Minibinder variants against a Nostoc STAS/SEC14 domain-containing protein

The target is a STAS/SEC14 domain-containing protein from an unclassified Nostoc, and the sequence used here may be just one domain of it.

Target sequence: MAEIDRAITKLAIESLPDEKVLALSDMQMETQQQEVFSNLQARYREGQLNDAEGSQLDELMQVYRCGLVSKARALKVAVERNLKPVFN

The starting design is a 93-residue minibinder: SKEALVLILDFIISILEDPELEEVFLLETTWDSTGEEIAKFAIKLAKRVKKKDPEKAKKFRESFKKIKKSLKEAGLMSPKEEEAFNKIIEALN

This is the structural model for those sequences.
């Protein structure tokens, strides 16, 4: 299923209009979600997560990974369409 | 050129989508969409790939060296882009 989801995401992003491609390429994880994620990561490294927190970290990991892939693919499309500068 | 940046982005995507490299990006939460920040992120990922899976790092390193040569010969490699490629290649070494 992950393989199919990646293929679907790739095709969908490559079909988006320019303004939506740009929006995805500039997206960031929400500040509150980043704080929760950073806290759970720190506690994971220290071996201090309970089962519920471990499940929460796993969920945030998947959201984060999917978001990064979407952002990177959108950036690729934006660069290919000449919507973003290459190096400043 | 845009070709150079696209190839750096392809490298990033390859790492993010590889289930065997999942741990590589656990410590990164944000990155800017400028070329310099994309290269910085790629360098961080490259260092972690080298640590996690040296064999994949070697293959990526060889690919980057060939691409750098090809882009330079085609006139598609600016000094800033070459510096980024060199840093990624070094991180994979």

The site on the target is mostly helical. It includes nonpolar and aromatic side chains such as M61, Y64, L68, A72 and L75, the basic residues R65, K71, R73 and K76, and loops around Q28 and F87. The binder starts with helix 1 along the target's R65 to E80 stretch, helix 2 against M61, the following loop reaching Q28 and F37, and helices 3 and 5 meeting F87.

All structures and outcomes here are computed predictions, and none comes from an assay. Each mutant is made from the running best and compared with it, and changes always refer to binder residues.

1. Q: What does T30N do in the loop after helix 2? A: Predicted binding stays about the same. T30 rests against target Q34, whereas N30 touches Q28 and M29 and hydrogen-bonds to Q34 and the M29 backbone. Binder T29 also gains contacts, but backbone hydrogen bonds to target Y64 and R65 disappear, perhaps cancelling the gains. The starting design remains the running best.

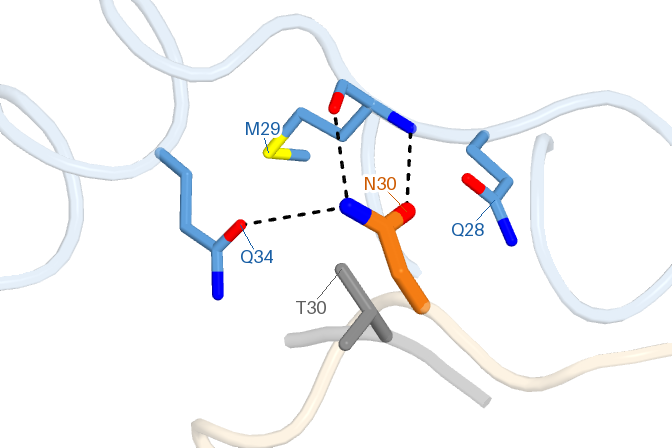
T30N with target Q28, M29 and Q34, showing the old side chain in gray, the new one in orange and target residues in blue. In every panel, a dashed line is a polar contact in that particular model; a bond that most other predictions lack is treated as absent in the text.

2. Q: How does the charge reversal E28K fare in the same loop? A: It is predicted to bind about as well. E28 hydrogen-bonds to target Y64 through its backbone, while K28 only grazes S38 and Q41. Neither forms a salt bridge with the target, which may be why the charge matters little.

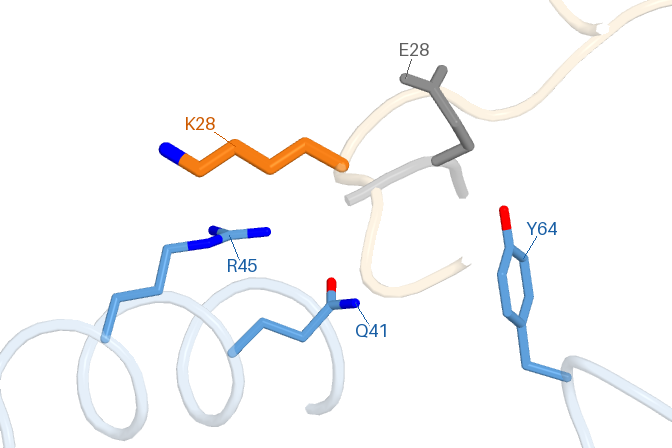
E28K with target Q41, R45 and Y64.

3. Q: What follows from L9D in helix 1? A: The mutant is predicted to bind far worse. L9 lies against target L75 and K76, but the mutant cannot be placed reliably, so its contacts are unknown. A likely cause is the cost of putting a short, charged side chain where leucine provides nonpolar packing.

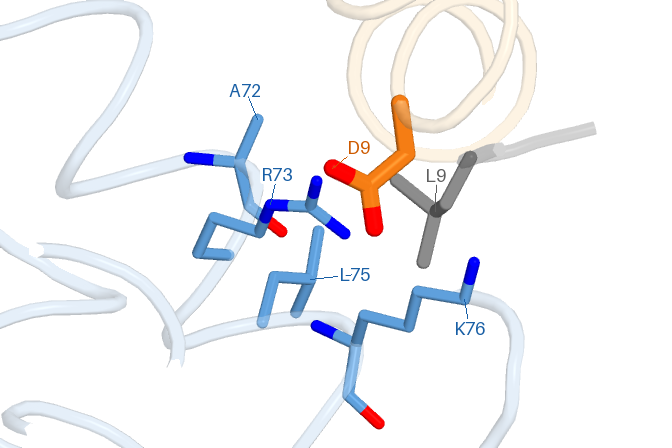
L9D with target A72, R73, L75 and K76.

4. Q: What happens with K2Y + L16W, both in helix 1? A: Predicted binding is far worse. In the running best, K2 hydrogen-bonds to the target's E80 backbone, and L16 contacts L68 and V69 while its backbone bonds to R65. The mutant yields no dependable arrangement. Tryptophan may be too bulky here, but neither change is tested alone.

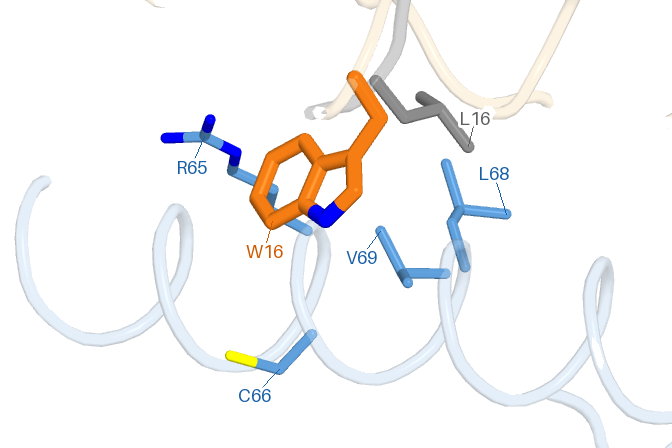
L16W, with the mutant laid onto the earlier design's pose, beside target R65, C66, L68 and V69.

5. Q: How does L5A + E28K, in helix 1 and the loop, compare? A: The prediction is essentially unchanged. L5 touches target V79 and V86, whereas A5 touches V86 and F87. K28 has no lasting partner in place of the backbone bond to Y64. Binder V6, T29 and T30 also lose contacts, suggesting that those are dispensable.

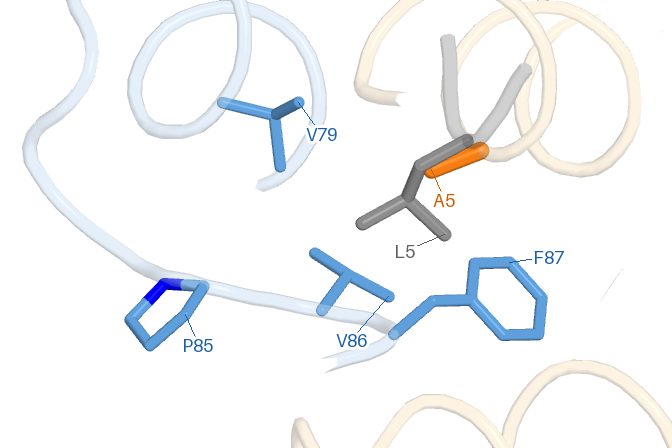
L5A with target V79, P85, V86 and F87.

6. Q: What is the effect of L27I, just after helix 2? A: Modelled binding is much the same. L27 skims target Q41 and R45, while I27 settles against F37 and Q41. Binder S33 gains a hydrogen bond to the target's S25 backbone, and binder T30 leaves Q34. The closer fit of the branched side chain brings no clear advantage.

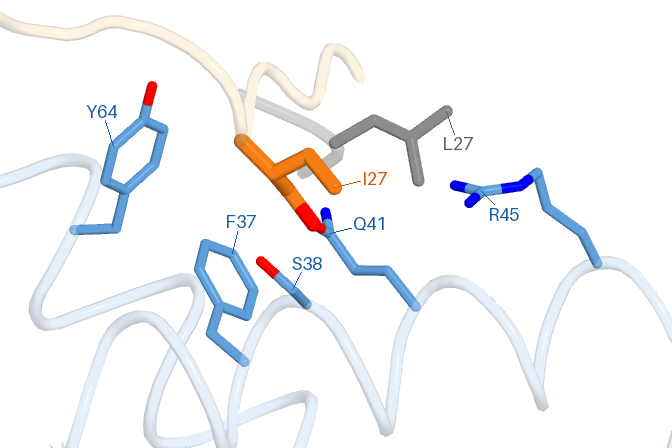
L27I, with the old binder laid onto the new pose, beside target F37, S38, Q41, R45 and Y64.

7. Q: What does T34Q do, just before helix 3? A: It leaves predicted binding about level. Neither threonine nor glutamine holds a contact with the target, so exchanging these polar side chains probably has little bearing on the interface.

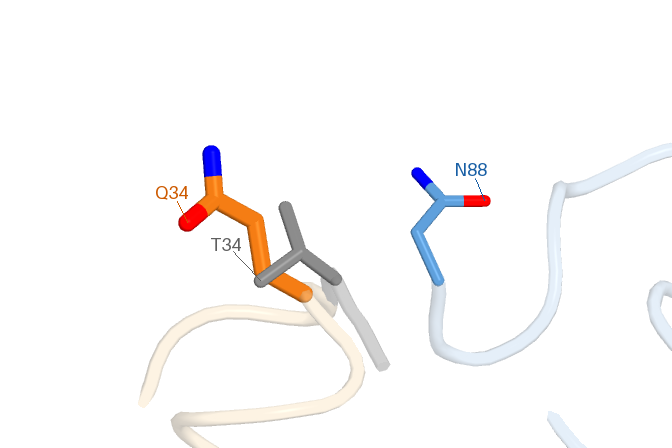
T34Q with target N88.

8. Q: How does F25L in helix 2 turn out? A: It is expected to bind about equally well. F25 meets target M61, Y64 and R65, and leucine keeps M61 and R65. Binder T29 and T30 lose their links to Y64 and Q34. A smaller hydrophobic side chain seems adequate here.

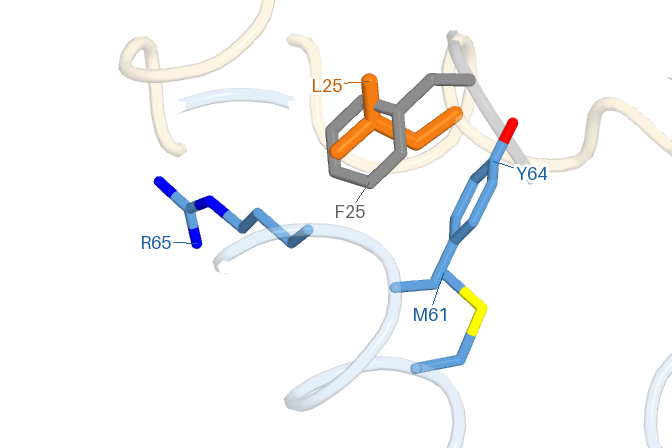
F25L with target M61, Y64 and R65.

9. Q: What does L5A do alone? A: Computed binding hardly moves. As in mutant 5, this position trades target V79 for F87 and keeps V86, while binder V6 loses V79. Leucine's extra bulk appears unnecessary.

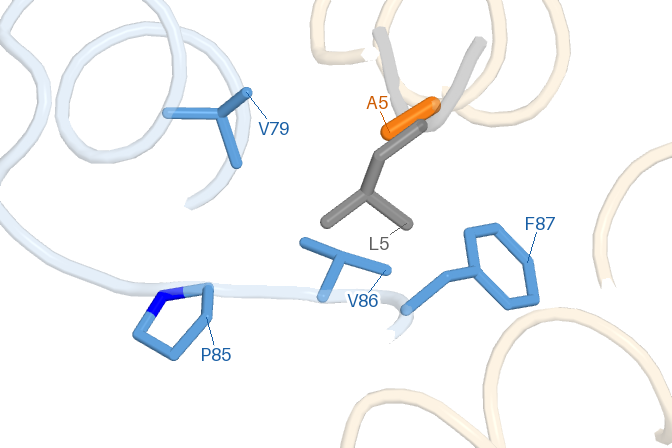
L5A beside target V79, P85, V86 and F87.

10. Q: What comes of G35I at the start of helix 3? A: Predicted binding is similar to that of the running best. Glycine brushes target V86 and F87, whereas isoleucine sits against P85, V86 and F87. The added nonpolar contact may be offset as binder V6 loses V79 and binder T29 loses its backbone bond to Y64.

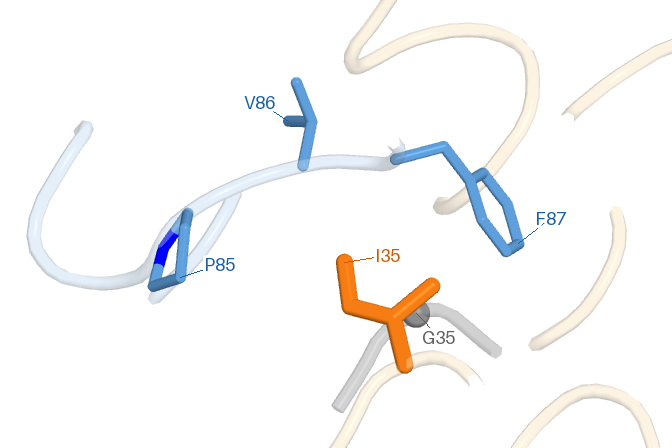
G35I with target P85, V86 and F87.

11. Q: How does K2V + L9M in helix 1 fare? A: It is predicted to bind worse. V2 touches target V79 but lacks lysine's hydrogen bond to the E80 backbone. M9 keeps L75 and K76 and adds A72, while binder V6 loses V79. Either the missing bond or methionine's greater flexibility could be responsible.

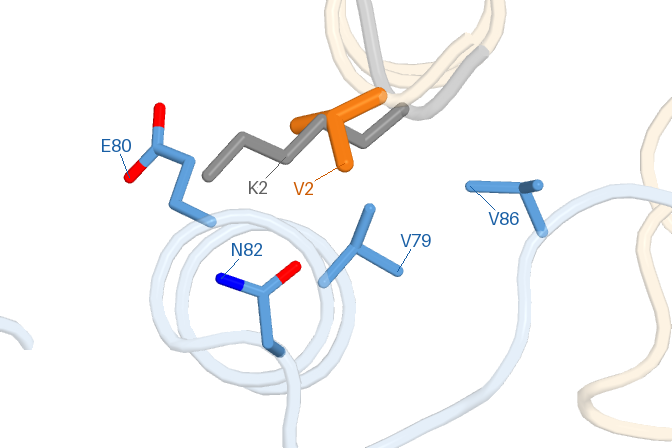
K2V with target V79, E80, N82 and V86.

12. Q: What about L9W + E36N, in helices 1 and 3? A: This pair is predicted to bind worse. W9 adds target A72 to leucine's L75 and K76, and N36 gives up faint contact with F87 and N88. Binder V6, T30 and S33 lose their links to target V79, Q34 and D26, respectively. The large ring may disturb the fit, though E36N could also contribute.

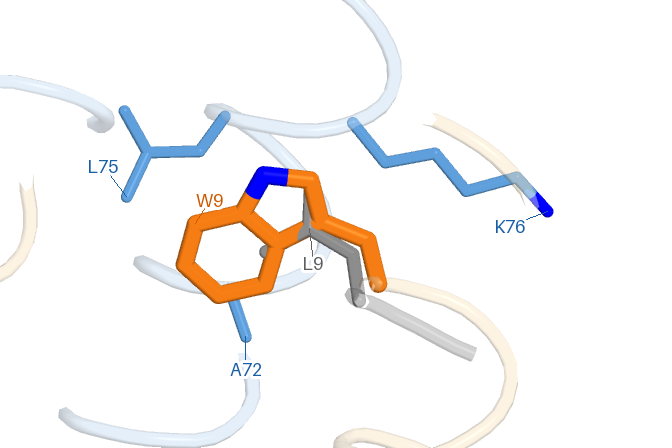
L9W with target A72, L75 and K76.

13. Q: What does D10S do in helix 1? A: Predicted binding holds about steady. D10 forms a salt bridge with target K76, which serine scarcely reaches, and binder T30 loses Q34. The bridge may contribute little, as is common where water competes for charged groups.

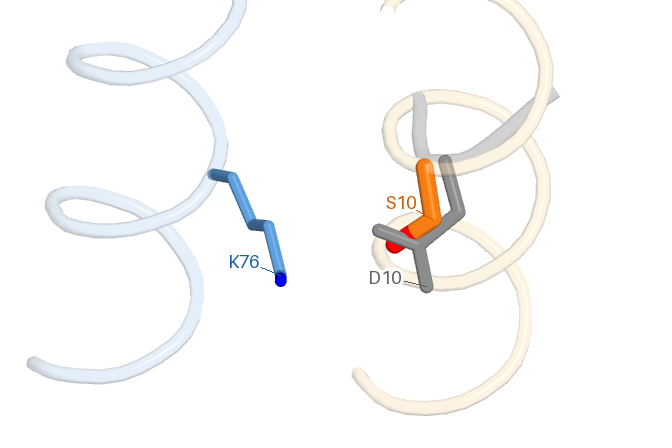
D10S with target K76.

14. Q: How does I13A, a turn further along, compare? A: The model has it binding worse. I13 covers target A72 and R73, whereas alanine makes only glancing contact. Binder I38 also loses target L75, and loop contacts shift. Isoleucine probably fills space over the small A72 that a methyl group cannot.

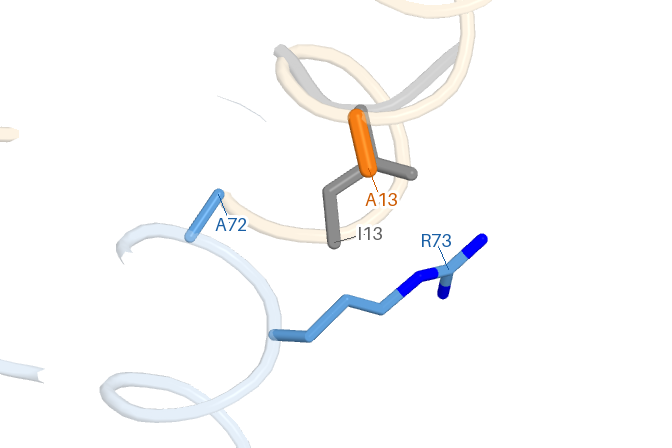
I13A with target A72 and R73.

15. Q: What comes of G35P at the start of helix 3? A: It is predicted to bind better and replaces the starting design as the running best. Proline turns glycine's slight contact into packing against target P85, V86 and F87, though binder T30 loses Q34. Isoleucine reaches the same residues without benefit, so proline's advantage may lie in stiffening the start of the helix, or in fitting without the losses seen with G35I.

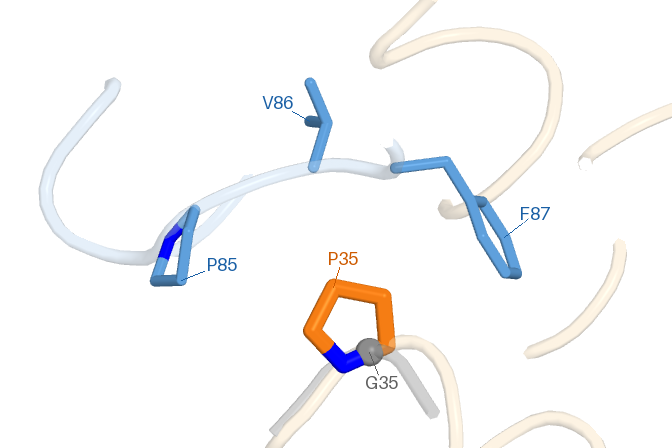
G35P with target P85, V86 and F87.

16. Q: With G35P in place, what does L16A + E81D do in helices 1 and 5? A: The mutant is predicted to bind better, and both changes are carried forward. A16 keeps the backbone bond to target R65 but gives up leucine's contact with L68 and V69. D81, like E81, touches F87. Binder L9 now reaches A72, binder I12 reaches L68, and the binder's F25 backbone bonds to Q41, while binder L5 loses V79. A smaller residue 16 may let helix 1 settle closer, but the credit cannot be assigned to either change.

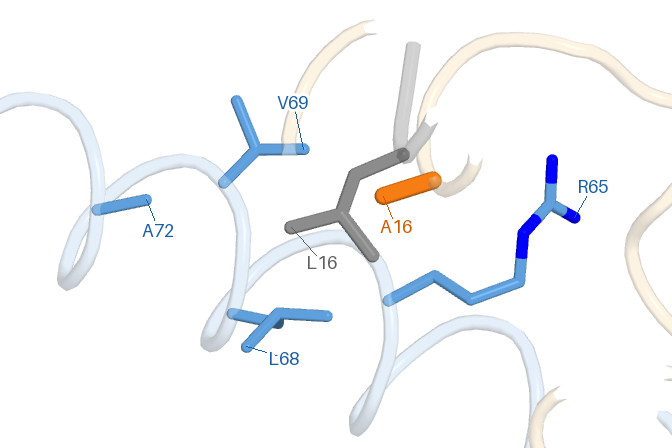
L16A with target R65, L68, V69 and A72.

17. Q: What happens when D32P is added in the loop after helix 2? A: It is predicted to bind far better and becomes the running best. D32 only grazes target Q28, and P32 only grazes L68, K71 and L75, so direct contact does not explain the gain. Proline may hold the loop in a favorable shape, and removing the charge could also matter. The backbones of binder L26 and E28 gain hydrogen bonds to target R45 and Q41, and binder T29 meets S38. Some contacts go, including the binder's W31 backbone bond to K71.

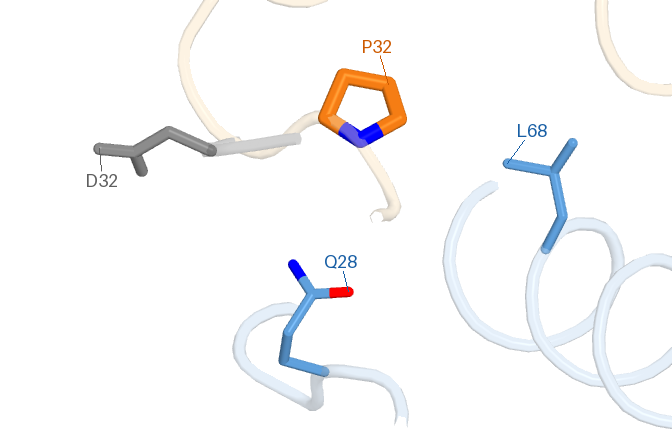
D32P with target Q28 and L68.

18. Q: What is the effect of V6D in helix 1? A: Predicted binding is about the same, and the change is not kept. Like valine, aspartate lies against target K76, and it adds a salt bridge. Binder D10 already pairs with that lysine, so another acid may offer little.

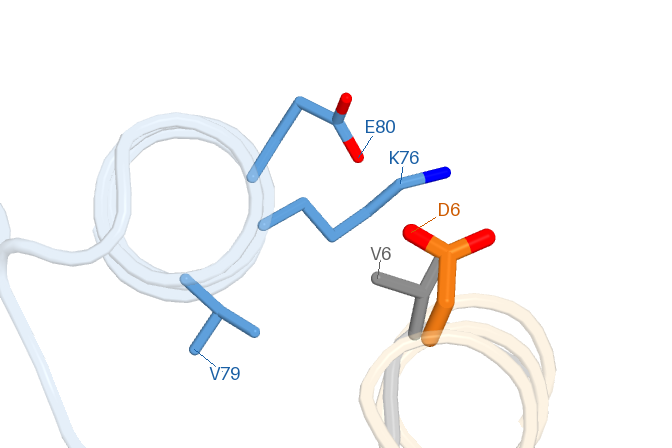
V6D with target K76, V79 and E80.

The best design overall is mutant 17, which carries L16A + D32P + G35P + E81D. It is predicted to bind far better than the start, and its interface is modelled with confidence.

Final sequence: SKEALVLILDFIISIAEDPELEEVFLLETTWPSTPEEIAKFAIKLAKRVKKKDPEKAKKFRESFKKIKKSLKEAGLMSPKDEEAFNKIIEALN

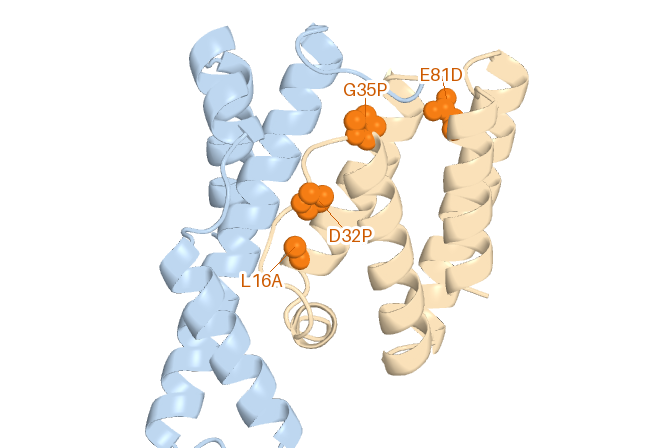
The whole final complex, with the target in pale blue, the binder in pale orange and side chains that differ from the start as orange spheres.

Against this target, the predictions favor a nonpolar face on binder helix 1, with L9 and I13 covering target A72, R73, L75 and K76. They also favor proline at binder position 32 in the loop, and at position 35 against target P85, V86 and F87. Both prolines help as single changes, plausibly by restricting the backbone. Alanine at 16 and aspartate at 81 are supported only as a pair.

In the final model, binder F25 and L26 cover target M61, and binder W31 nestles among M27, M29, Y64, L68 and K71. Binder E17 and E22 form salt bridges with target R73 and R65. Leucine serves about as well at 25, while the other positions in this group are never varied, so their importance is inferred from structure alone. Binder positions 5, 6, 10, 27, 28, 30 and 34 tolerate the changes tried.

The predictions argue against aspartate at binder position 9 and alanine at 13. Methionine or tryptophan at 9, tryptophan at 16, E36N and replacement of K2 deserve caution, although each appears only in a paired change. An extra hydrogen bond or salt bridge does not by itself ensure better predicted binding, which seems to depend more on well-fitted hydrophobic side chains and a restrained loop.